Q: The target is a KaiC-like domain-containing protein from Thermoplasma, possibly just one domain of it.

Target: MALDQDGIQKVQKISTGIERLDDLFYGGFDRNDNVVVRGNNFSQKRSFIYSFIKKSANSGIGVVLVDFDFPSEGIMADLVRSGTNTDMVHILDGFAKPFQISAPSNTEMLDDPGNIPSVLKQITSTVQKMDEYVFVMLSATRYLIAKDQNTDRFFVQLINMNRKRSLVSIYAVDDFVPEDRSEWFAYLMDSALHFRNDGDRDYLRVLTLKRIRTKEWVRIYPEEGTFTLGSFNVERIK

Starting nanobody, numbered sequentially: QVQLVETGGGLVQPGGSLRLSCTASGFPISFFNMTWYRQAPGKQRELVAVIISRNGRTNYTDSVRGRFTISRDNTKNMVYLQMNSLKPEDTAVYYCNVYGLSSWGQGTQVTVSS

The predicted pose of the binder on its target:
């Protein structure tokens, strides 16, 4: 437990993986924060998530990675290519079951991604074996494209568990998710980042982060699997 | 609003063929692994075929392998199931869906009988 100069418990910060964002956020995300990251496949959303995974793993922090859409072998190959310490990454694979594919090291197949209690149970069992971890759901989109009481309950339970247990949790959402669903999901979060690509240029907007948000879209510049930030104004919300 | 509409079912003789279509709206199918399931009377719904969004690879349950082919057209937002060499045990309501999604369309009835 760290304390500031007044003896008040200091909030531990977890690097975002992007130096200029860490500066803006006074060191990064707050411990136990749930973060939604929205954007399409042409934006820097995925580059951000992989930068975060790399920074966390290479700092010796365990990464629990949940995916439903891609083979875990391909995800591991991408992480190796990026220079990520994959010994620290554990994948819950919601993709492989129909193909009966052997999972690589540090991978566990989800029994049935359509069985919400089973998914939550397997996630819970995995994180209970860990002291400290960051949690990454590479796409929450499938559970948000339609309104459903069972998936909504799942997210509330998952977010509450991670708020107690994880150092930081990140949930990625695609832009084609209906706006009311995206807004509902963002309401459950402590921070919301939105990435945009308008064809030639990439942008980021911080919508909620502990009373800090960018006033306008911030131009960002892609660089070898990551990005840098352009000039921006910060709005402090009381 | 997310919607999946299955069409192309019907009555066919053993050994015959049918092509099922699935029209998706409210989301791009290219982002998801798309599936066909079937449910025979009195049985649980079972996975029949899957097509992988990233690379187009497919897989099938053993009972239909070599007879059924799943395919897609991302520009039309449609998924297809070509069913050849149909057998009476293929009689079922057929559903398409996003893999792992728990909500279902009405399906399309396939009946194989002489």

A: All structures and outcomes here are computed predictions, untested by experiment.

Q: What does F27V + F32E, written F27->V + F32->E, do to the starting design?

A: Computed binding goes down sharply, and no reliable pose emerges. In the starting CDR1, F27 touches target I145, while F32 lies against target T141, R142, I145 and F176. Shrinking one ring and replacing the other with a charge probably suits this largely hydrophobic patch poorly.

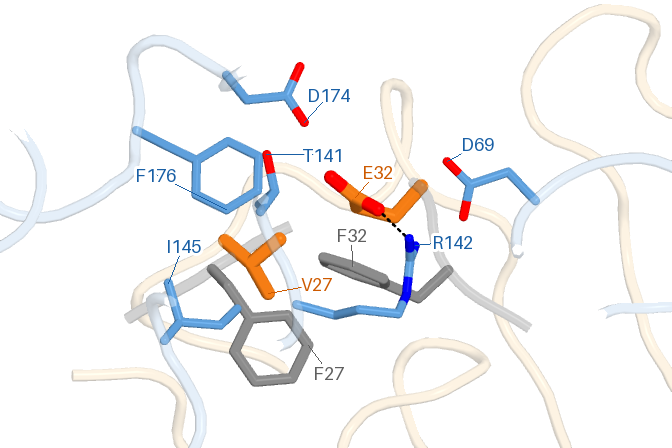
F27->V + F32->E near target I145 and F176, with old side chains gray, new ones orange and target residues blue. Here and below, any dashes link polar atoms that lie close in one sampled model; a bond that most other predictions lack is treated as absent in the text.

Q: And F31->L + F32->L?

A: This variant is expected to be a stronger binder and becomes the reference. Both CDR1 leucines keep hydrophobic contact with target F176, though 31 loses target N41 and 32 loses T141, R142 and I145. Elsewhere, binder L47 reaches target F99, I52 reaches target F70, and Y37 hydrogen-bonds to target D112. Smaller side chains may let the nanobody settle differently.

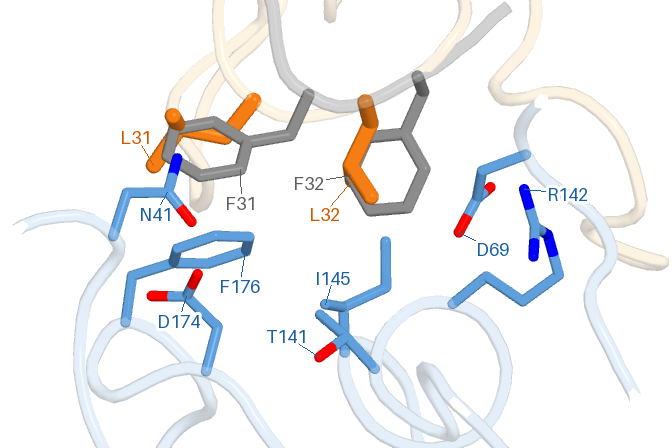
F31->L + F32->L beside target N41, I145 and F176.

Q: How does N33->L + Y99->F fare?

A: It is predicted to diminish binding greatly, leaving the pose uncertain. Binder N33 in CDR1 and Y99 in CDR3 hydrogen-bond to the backbones of target D69 and G94, respectively. Neither replacement side chain can do that, which may explain the loss.

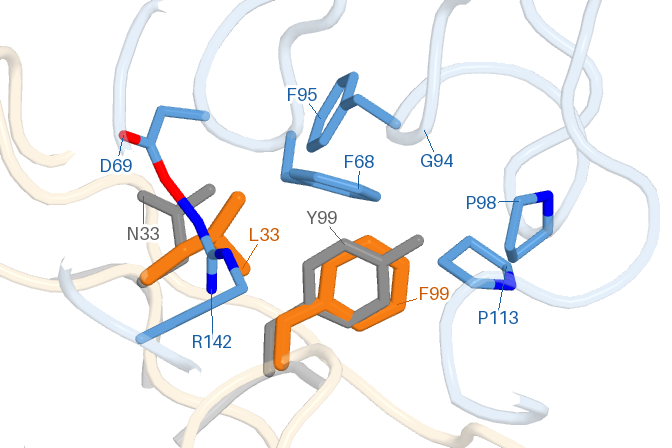
N33->L + Y99->F near target D69 and G94.

Q: What about F27->V + R54->K?

A: Computed binding goes down. Binder V27 keeps target I145 but loses F176. In CDR2, K54 still rests on target F70 but lacks arginine's salt bridge to target D78. Either shorter side chain could be responsible.

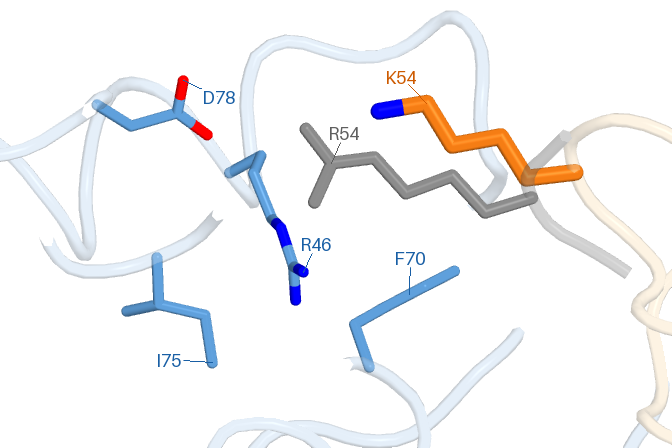
R54->K near target R46, F70 and D78.

Q: What happens with N59->F + V98->E?

A: The variant is expected to be a much weaker binder. Both positions previously only grazed the target. Now CDR2's F59 meets target P71, F95, F99 and I101, and CDR3's E98 forms a salt bridge with target R142. However, E98 also approaches the negative target D69, and binder V2 and Y37 lose their contacts, possibly outweighing the gains.

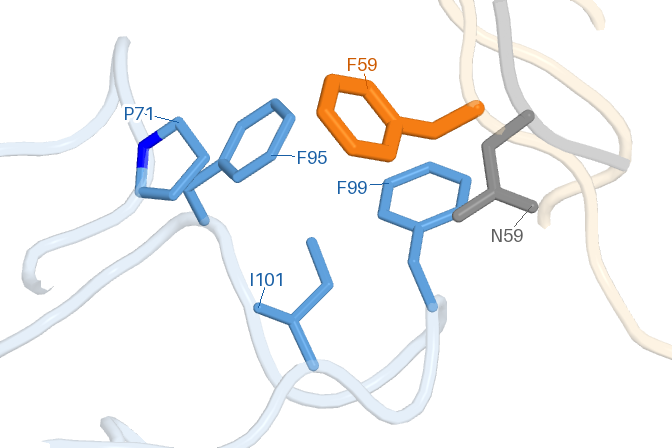
N59->F beside target P71, F95, F99 and I101.

Q: And F27->Y + L101->I?

A: Computed binding drops steeply, with no dependable pose. In the reference, binder F27 and CDR3's L101 both lean on target I145. An added hydroxyl or a branch nearer the backbone may disturb that nonpolar fit.

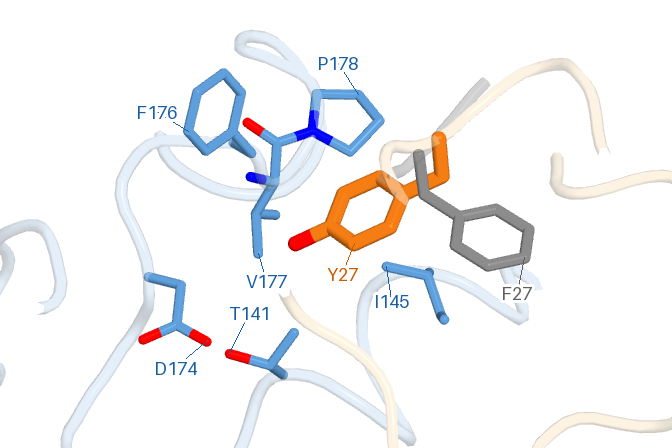
F27->Y near target I145 and F176.

Q: What does N33->S + Y99->N do?

A: It is predicted to boost binding, and this variant is the new reference, retaining L31 and L32. Binder S33 keeps the hydrogen bond to target D69's backbone and adds one through its own backbone. Binder N99 gives up the ring's packing on target G94, F95, P98 and F99, yet keeps the hydrogen bonds to G94 and R142 and the contact with P113. Compact polar residues seem sufficient here, though neither can be credited alone.

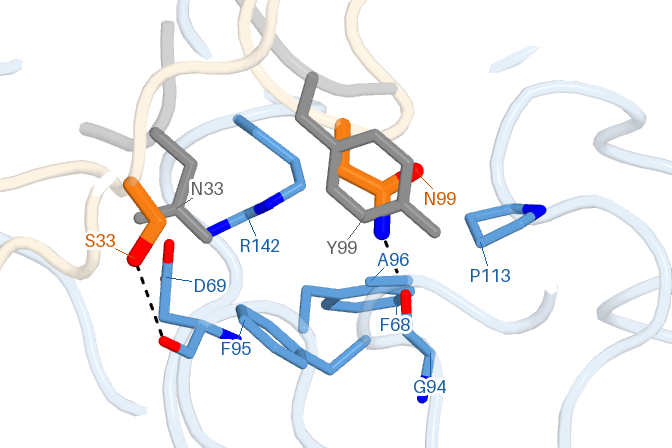
N33->S + Y99->N near target D69, G94 and R142.

Q: How about L31->F + V50->Y?

A: This is expected to be a weaker binder. The partners are unchanged: target N41 and F176 for binder 31, and target F95 and F99 for CDR2's position 50. Binder L101 loses target I145, so the extra bulk may shift the fit, but the contacts give no clear explanation.

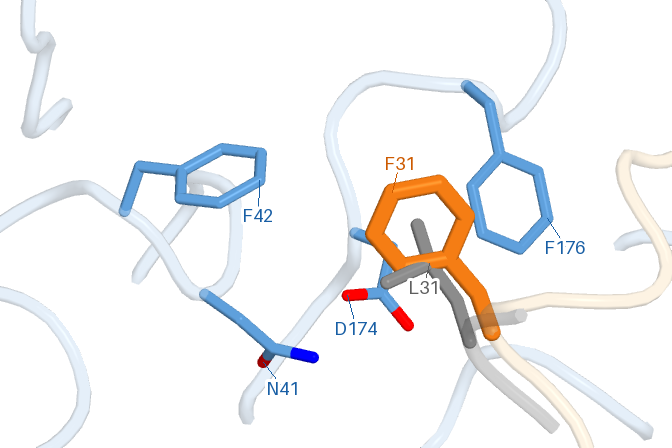
L31->F beside target N41 and F176.

Q: And R54->A + N55->Y?

A: Computed binding falls a long way. Binder Y55 packs against target F70, which N55 only brushed, but A54 holds no stable contact. Arginine's packing on F70 and salt bridge to target D78 appear valuable, despite the positive target R46 and R81 nearby.

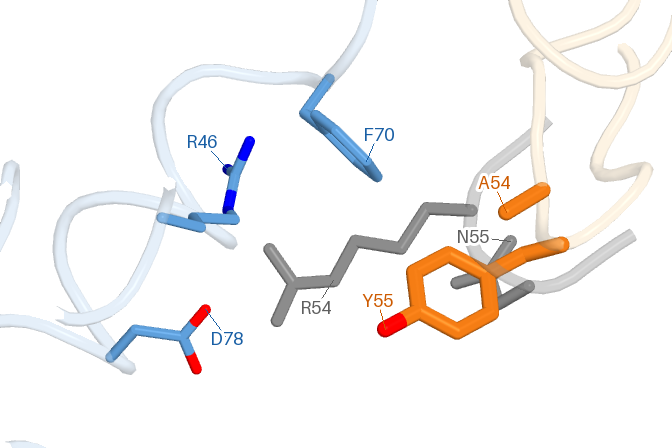
R54->A + N55->Y near target F70 and D78.

Q: What comes of S33->A + S103->D?

A: The pair is predicted to diminish binding. Binder A33 keeps its backbone hydrogen bond to target D69 but lacks serine's side-chain bond. In CDR3, D103 gains backbone partners in target K147 and D148, where serine only skimmed A146. The missing hydroxyl may matter, as may binder N99 losing target P113 and L101 losing target I145.

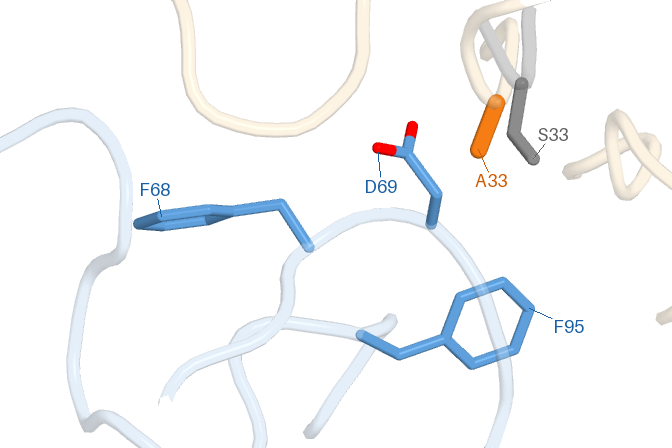
S33->A beside target F68 and D69.

Q: What about I52->Y + N99->R?

A: Expect a far weaker binder. In CDR2, Y52 keeps target P71 and F95 but loses F70. Binder R99 preserves asparagine's contacts, touches target F95 and adds a salt bridge to target D112. Meanwhile, binder S33 loses its backbone bond to target D69, suggesting that the larger residues displace their neighbors.

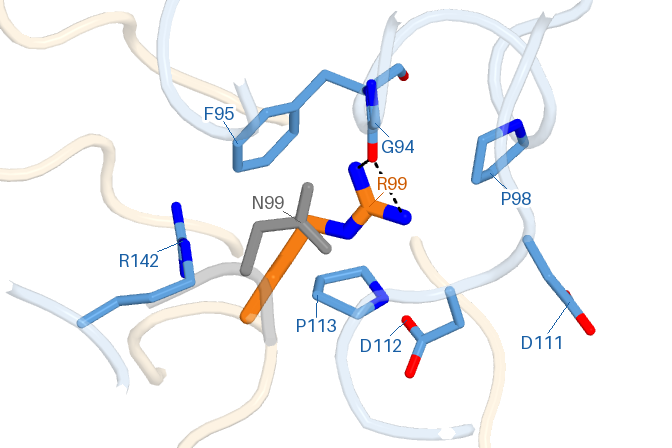
N99->R near target G94, F95 and D112.

Q: And I52->R + L101->I?

A: Computed binding goes down heavily, and the pose is unresolved. Binder I52 normally sits against target F70, P71 and F95, a nonpolar cluster probably ill suited to a charge. Isoleucine at binder 101 may also fit target I145 and A146 less well than leucine.

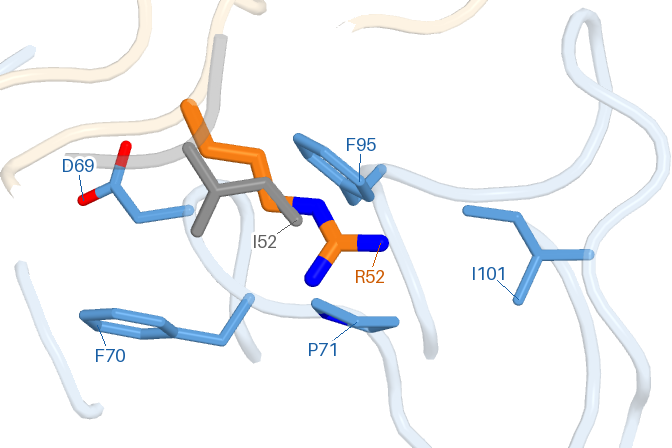
I52->R beside target F70, P71 and F95.

Q: How does L31->T + N99->Y turn out?

A: It is predicted to diminish binding substantially. Binder T31 keeps target F176 but loses N41. Binder Y99 regains its broad packing, including target F95, P98 and F99, while S33 loses its backbone bond to target D69 and L101 loses target I145. The ring may strain neighboring contacts, although threonine could also be responsible.

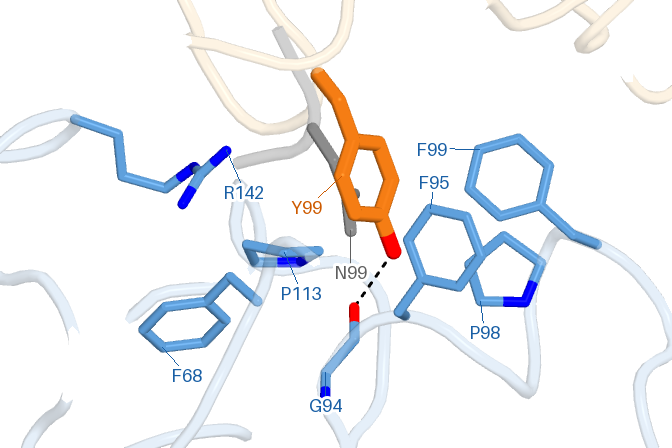
N99->Y near target G94, F95, P98 and F99.

Q: What about F27->Y + S103->N?

A: This is expected to be a much weaker binder, without a trustworthy pose. Binder S103 has only a glancing contact with target A146, whereas F27 lies on target I145 and F176. Both variants carrying Y27 fare badly, which points toward the hydroxyl without isolating it.

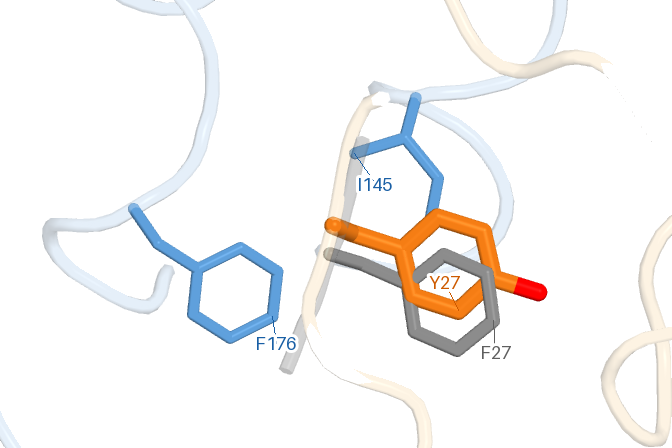
F27->Y beside target I145 and F176.

Q: Which design is best overall?

A: The one carrying F31->L + F32->L + N33->S + Y99->N. It is expected to be a much stronger binder than the start, with moderate confidence in its modelled interface.

Final nanobody: QVQLVETGGGLVQPGGSLRLSCTASGFPISLLSMTWYRQAPGKQRELVAVIISRNGRTNYTDSVRGRFTISRDNTKNMVYLQMNSLKPEDTAVYYCNVNGLSSWGQGTQVTVSS

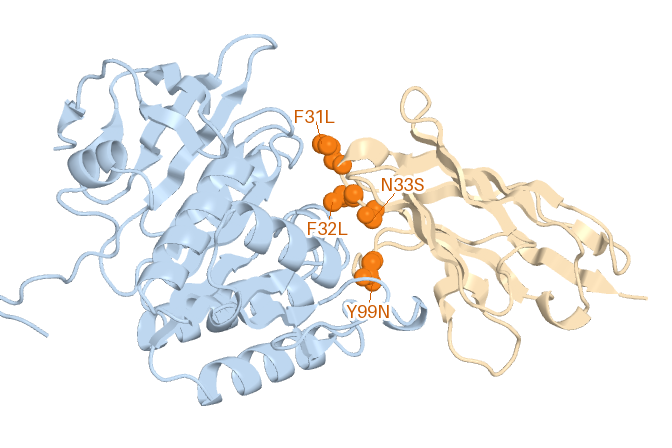
The final complex, with the target pale blue, the binder pale orange and side chains that differ from the start as orange spheres.

Q: What does this target want from a binder?

A: The predictions favor hydrophobic cover on two patches. Binder V2, F27, P28, L31 and L101 cover the area around target I145 and F176, with leucine also favored at binder 32. Binder L47, V50 and I52 cover target F70, P71, F95, P98 and F99. Small polar side chains at binder 33 and 99 bond to the backbones of target D69 and G94, and arginine at binder 54 pairs with target D78.

The predictions disfavor replacing binder F27, R54 or L101, enlarging 50 or 52, placing charges at 32, 52, 98 or 99, and removing side-chain hydrogen bonding at 33 or 99. Added contacts alone do not assure better computed binding. Since every variant pairs substitutions, these preferences for individual positions remain inferences.